Designing a minibinder for an HD domain-containing protein

The binder covers a largely helical patch of its target, an HD domain-containing protein, where nonpolar side chains lie among acidic ones and neighbouring loops. All structures and binding changes here are computed, not measured.

Target sequence: MAEQIAGIEIPDSAPAREATDLIRDTTPPLIFHHSRRVYLFGSLQAAALGIRPDPELLYIAALFHDTGLVPPYRGDDQRFEMDGADQAHAFLLAHGIPEADADTVWTAVALHTTPEVPYRMAPEIAATTAGVETDVLGLRLGNLTRAQIDAVTAAHPRPDFKKQILRAFTEGFEHRPATTFGTVNADVLEHFAPGFRRTDFVEVIENSAWPE

Starting binder sequence: MSEEFKEFLRRLRERVNRFFDRNPRIKRRLGREQERIVRSIDVIIRLIDLIEEIGSSSRSGRLSRAQRIRYSILMFFLVYHLARLKRALRELFR

Modelled complex:
Amino acid sequence: MAEQIAGIEIPDSAPAREATDLIRDTTPPLIFHHSRRVYLFGSLQAAALGIRPDPELLYIAALFHDTGLVPPYRGDDQRFEMDGADQAHAFLLAHGIPEADADTVWTAVALHTTPEVPYRMAPEIAATTAGVETDVLGLRLGNLTRAQIDAVTAAHPRPDFKKQILRAFTEGFEHRPATTFGTVNADVLEHFAPGFRRTDFVEVIENSAWPE
Amino acid sequence: MSEEFKEFLRRLRERVNRFFDRNPRIKRRLGREQERIVRSIDVIIRLIDLIEEIGSSSRSGRLSRAQRIRYSILMFFLVYHLARLKRALRELFR
């Protein structure tokens, strides 16, 4: 008897159940509930976009997409998106999923904060970003019915989510500010990390070692 | 050393399945726990194989940054799954 929320089945395969247990056990409720909403909204948006992601792969991508923000997954030197991507990839290989599918999930997680590009890629990659953009940015909410939105948020509430997720971002990568260059994450540090100075792409070009 | 541990795990897997085969009332009640234990053993064996692949593809103490990250992740998963397996077996035995 698979769990359903807003007409979307939560995957109940052995890897999906293990991923649910792992993320519930090792991340804060903020991350777990957000990740479940990303799967649900990503699935609903996939229907509206006319794409058909593999539900198991989309679910694993959603569950791991923000693990790089929090211990024990949070790293020191690379983008937080790559931390989560590396975790999801290793998880899938450990569960016997073919490397090609693990690579697709890696890309879905690695690109989940990158605008536009994911929508030109595999359905799992596009749907992951669509779910993230809906839950975090409110994008494409008009594609969903009120009943669908209410069902998702009743099952996975958003208490003080705007403030909590901005705090999670800041704590997730303020110790590695160079990794934010050329990404939206620099905006977060500019607002919330004292002493952060944005690396200006124009200045990097102008000040390069090239004489011209 | 790791081959001996993997063989121990394979034999443990067989003993767990035999235990449930011999105890149908327990299997009816705890069949999900049997499934989780067997899968945990299989995942642990795969994790050991993946970790060994990293070791065999580099010289001792000469891991690249990407290899160190991957090794750390796999070790975390290994420790996590070993702890879960141990707890599940303690709850199962008499």

The 94-residue binder docks through its second and third helices. Each trial alters the reference, the best design so far, and every substitution is in the binder.

Does Arg46Gln + Arg65Lys strengthen or weaken the complex? The prediction is that it weakens it. In helix 2, Gln46 keeps the target's Ala94 and moves its backbone hydrogen bond to Leu93, but loses His95 and Gly96. In helix 3, Lys65 gives up arginine's hydrogen bond to the target's Asp77 backbone. Either loss could matter.

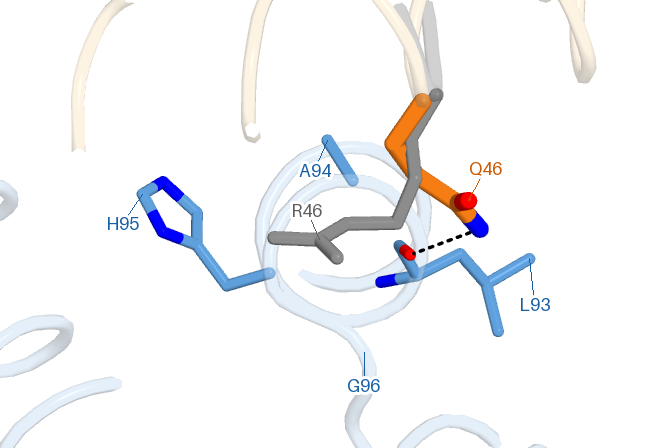
Arg46Gln beside target Leu93, Ala94, His95 and Gly96, with the old side chain gray, the new one orange and target residues blue. Each close-up shows one of several predicted models, with close polar atoms joined by dashes; the text follows the consensus of the predictions, so the two can differ.

How does Leu50Ile + His81Tyr stack up against the reference? Roughly level in predicted binding, so the reference stays. In helix 3, Tyr81 hydrogen-bonds to target Glu18 and His95, which histidine only grazed. In helix 2, Ile50 keeps target Leu93 but loses Ala94, and binder Arg84 loses its salt bridge to Asp21. Gains and losses may cancel.

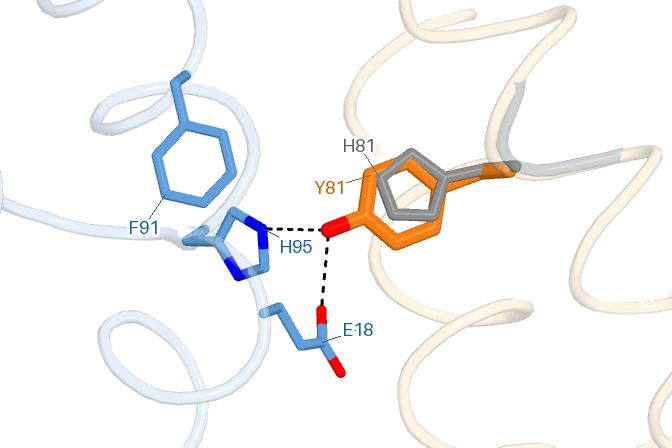
His81Tyr with target Glu18, Phe91 and His95.

With Glu35Ser + Arg84Lys, is the complex more or less stable? Much less stable, as modelled. Position 35 has no steady contact either way, and Lys84 retains the salt bridges to target Glu18 and Asp21. Binder Arg36 comes near the target's like-charged Arg17 and Arg46 slips off Gly96, but the contacts hardly explain so large a drop.

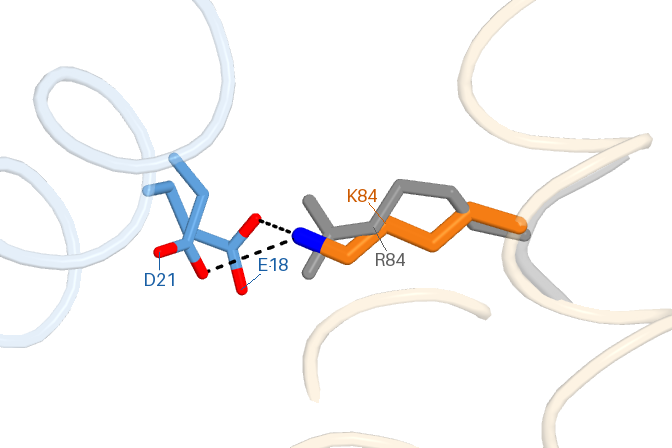
Arg84Lys with target Glu18 and Asp21.

Does Glu35Pro + Phe77Ala strengthen or weaken binding? It weakens predicted binding greatly, and the variant cannot be reliably placed on the target. Alanine removes the helix 3 ring that sat against target Leu22, Ala90 and Phe91, while proline may distort helix 2. Either could be responsible.

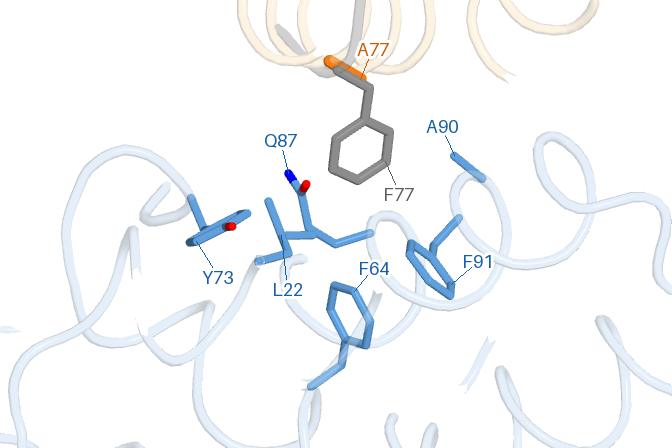
Phe77Ala, overlaid on the earlier design's pose, with target Leu22, Ala90 and Phe91.

Where does Arg65Lys + Phe76Val stand against the reference? Far behind in computed binding. Phe76 lies against Pro72 and Tyr73 in a target loop, whereas the smaller valine reaches only Pro72. Lys65 again lacks the hydrogen bond to Asp77, so the missing ring may be only part of the cause.

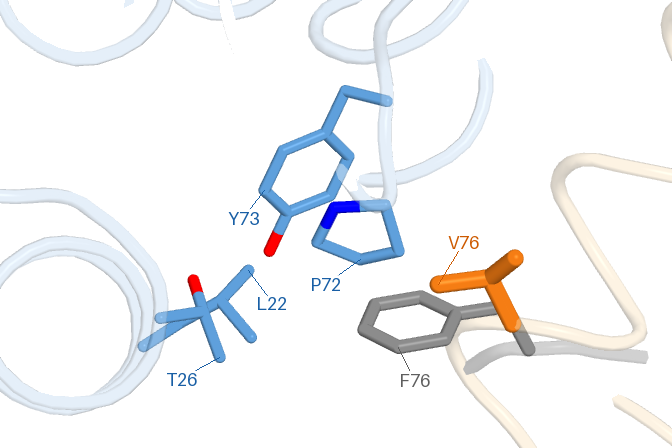
Phe76Val with target Pro72 and Tyr73.

Would Val43Asn + His81Arg make the complex more or less stable? Much less stable, by prediction. Asn43 trades valine's packing on target His95 for a hydrogen bond to the Ala94 backbone. Arg81 forms a salt bridge with target Glu18 as binder Arg84 loses its own, suggesting that the arginines compete for one partner.

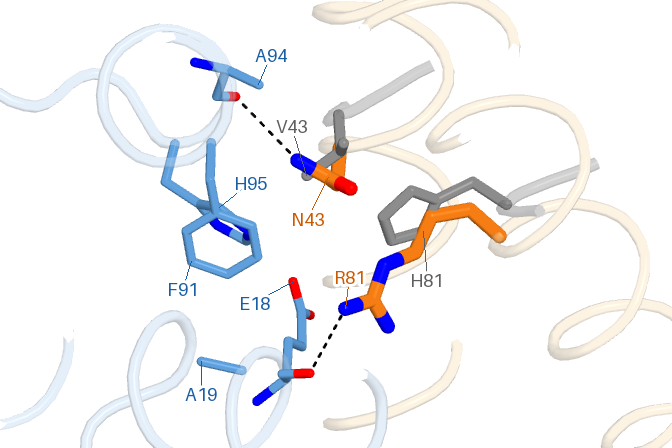
Val43Asn + His81Arg with target Glu18, Ala94 and His95.

Is the complex stronger or weaker with Arg46Asn + Phe77Met? It is expected to be much weaker. Asn46 still holds target Ala94 but falls short of His95 and Gly96. Met77 keeps Ala90 and Phe91 but loses Leu22, perhaps because a slim chain covers less than a ring.

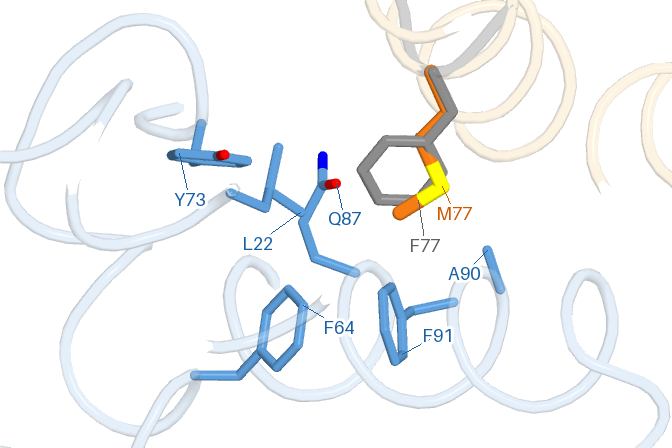
Phe77Met with target Leu22, Ala90 and Phe91.

How does Gln34His + His81Tyr compare with the reference? It comes out ahead in predicted binding and becomes the new reference. Tyr81 again hydrogen-bonds to target Glu18 and His95, although Arg84 loses Asp21. Neither residue at 34 makes steady contact, so tyrosine is the likelier source, but its earlier pairing only drew level and His34 may contribute.

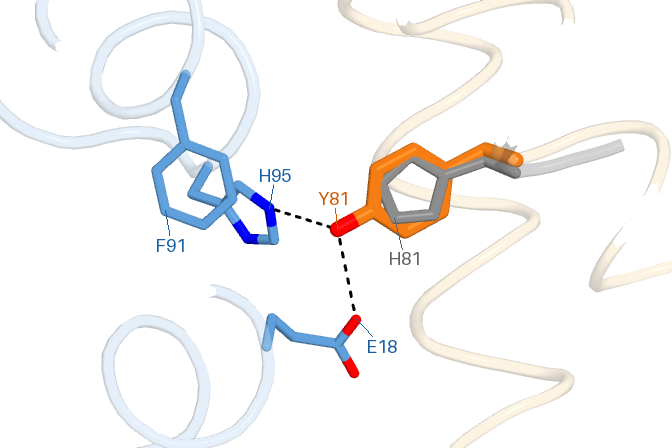
His81Tyr with target Glu18, Phe91 and His95.

Does Ile73Met + Tyr81Phe leave the complex more or less stable? Far less stable in the model. Met73 touches target Asp86 and Gln87, as isoleucine did. Phe81 rests against Glu18 and His95 but has no hydroxyl to hydrogen-bond with them, a plausible cause, though binder Arg36 also cedes its Asp21 salt bridge to Arg84.

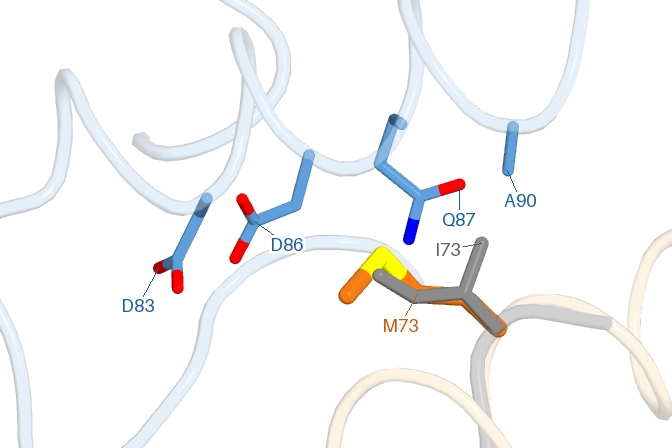
Ile73Met with target Asp86 and Gln87.

Does Arg36Lys + Arg39Ser strengthen or weaken the complex? It strengthens it, by prediction, and this variant becomes the reference. In helix 2, Lys36 drops the salt bridge to target Asp21, and Ser39 exchanges arginine's contacts with Ala14, Glu18 and His95 for a hydrogen bond to Glu18. Binder Leu50, Phe77 and Tyr81 gain packing, so shedding bulk may let the helices settle better.

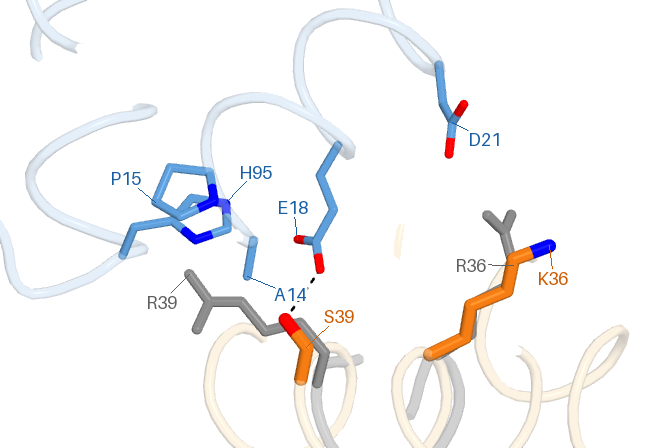
Arg36Lys + Arg39Ser with target Ala14, Glu18, Asp21 and His95.

How does Lys36Arg + Ser39Glu fare against the reference? It falls behind in computed binding. Arg36 recovers target Asp21, but Glu39 lies against Ala14 and loses serine's hydrogen bond to Glu18, whose negative charge may repel it. Phe77 and Tyr81 also surrender their added packing.

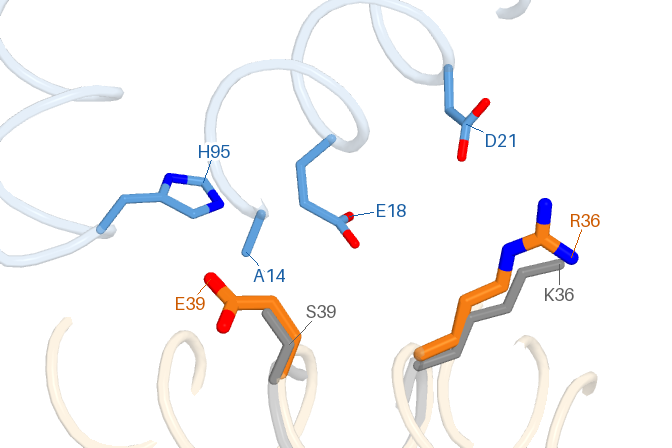
Lys36Arg + Ser39Glu with target Ala14, Glu18 and Asp21.

With Glu35Leu + Arg46His, is the complex more or less stable? Less stable, as predicted. In this reference Glu35 forms a salt bridge with target Arg17, which leucine cannot do. His46 hydrogen-bonds to the Ala94 backbone but, like glutamine and asparagine, misses His95 and Gly96.

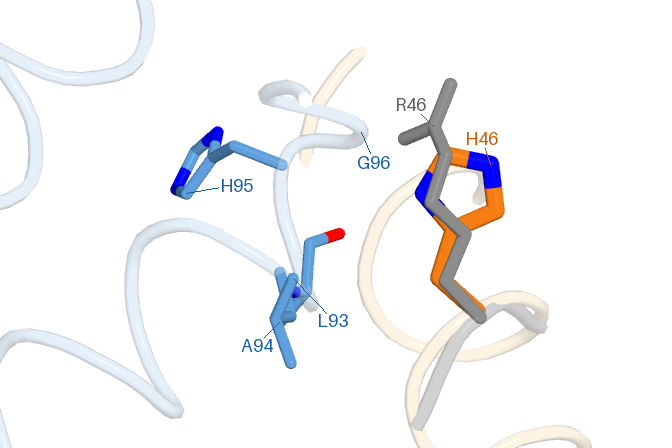
Arg46His with target Ala94, His95 and Gly96.

Does Tyr80Val + Tyr81Leu strengthen or weaken binding? Modelled binding weakens sharply. Tyr80 sits against target Leu22 and hydrogen-bonds to Asp25, while valine merely brushes Leu22. Leu81 scarcely reaches Glu18 and loses both hydrogen bonds. Shorter nonpolar side chains seem ill suited to these partly polar sites.

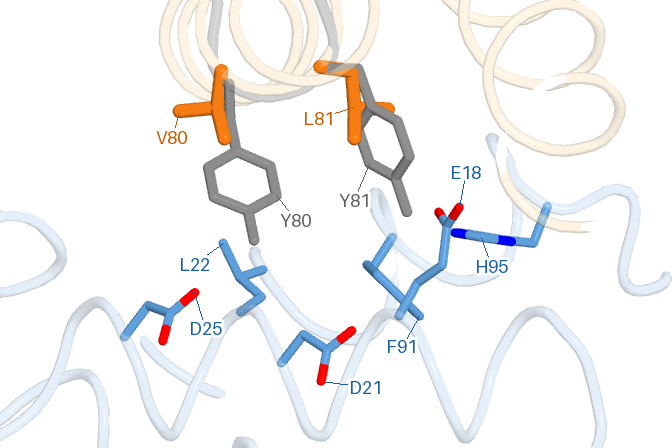
Tyr80Val + Tyr81Leu with target Glu18, Leu22, Asp25 and His95.

Where does Leu74Gln + Tyr80Ser stand against the reference? Behind it in expected binding. Leu74 only skimmed target Ala90, and glutamine makes no steady contact. Ser80 has a hydroxyl but reaches neither Leu22 nor Asp25, suggesting that tyrosine's length matters too.

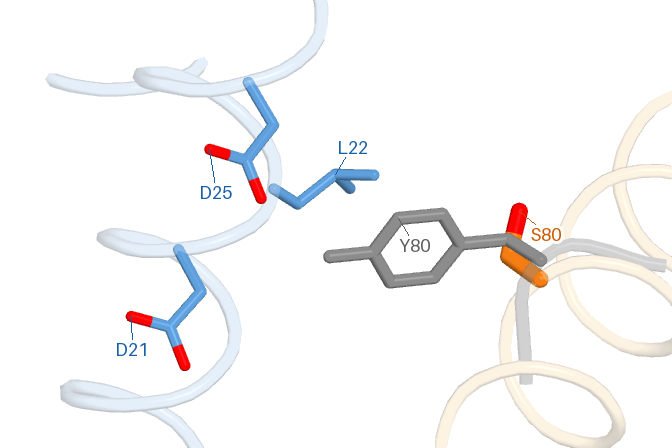
Tyr80Ser with target Asp21, Leu22 and Asp25.

Would Val43Leu + Phe77Leu make the complex more or less stable? The model makes it much less stable. Leu43 adds target Glu18 to its His95 contact, but Leu77 loses Gln87 and Ala90 and hardly meets Leu22 or Phe91. Binder Glu35 and Arg46 lose contacts as well, so the ring's removal need not explain everything.

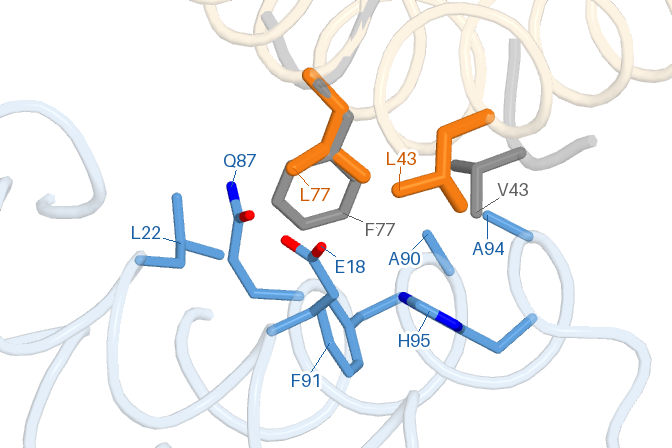
Val43Leu + Phe77Leu with target Glu18, Leu22, Phe91 and His95.

The best design carries Gln34His + Arg36Lys + Arg39Ser + His81Tyr. It is predicted to bind far better than the start, with a confidently modelled interface.

Final binder sequence: MSEEFKEFLRRLRERVNRFFDRNPRIKRRLGREHEKIVSSIDVIIRLIDLIEEIGSSSRSGRLSRAQRIRYSILMFFLVYYLARLKRALRELFR

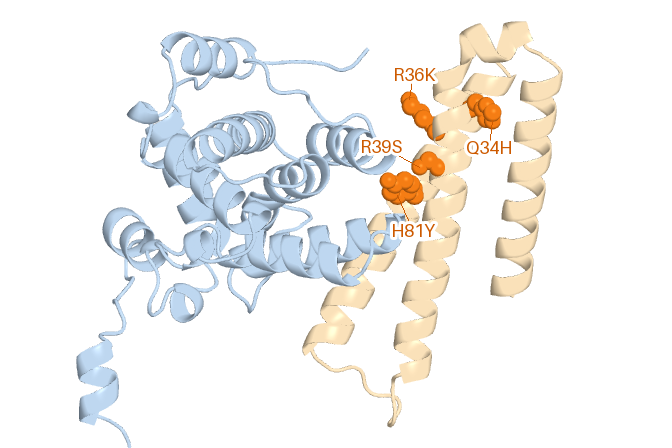
The final complex, with the target pale blue, the binder pale orange and side chains that differ from the start as orange spheres.

Because substitutions came in pairs, individual preferences are inferences. On helix 3, the predictions favor aromatic rings: Phe77 against target Leu22, Gln87, Ala90 and Phe91, and Phe76 against Pro72 and Tyr73. Tyrosines suit the more polar sites, with Tyr80 bonding to target Asp25 and Tyr81 to Glu18 and His95. Ile73 covers target Asp86 and Gln87, and Arg84 pairs with Asp21.

On helix 2, they favor nonpolar Val43, Leu47 and Leu50 along target Leu93 to His95, a long Arg46 reaching Gly96, Glu35 opposite Arg17, and a small polar Ser39 beside Glu18, with lysine at 36. They disfavor replacing the aromatics, shortening Arg46, putting an acid at 39, and pursuing extra salt bridges at the expense of packing.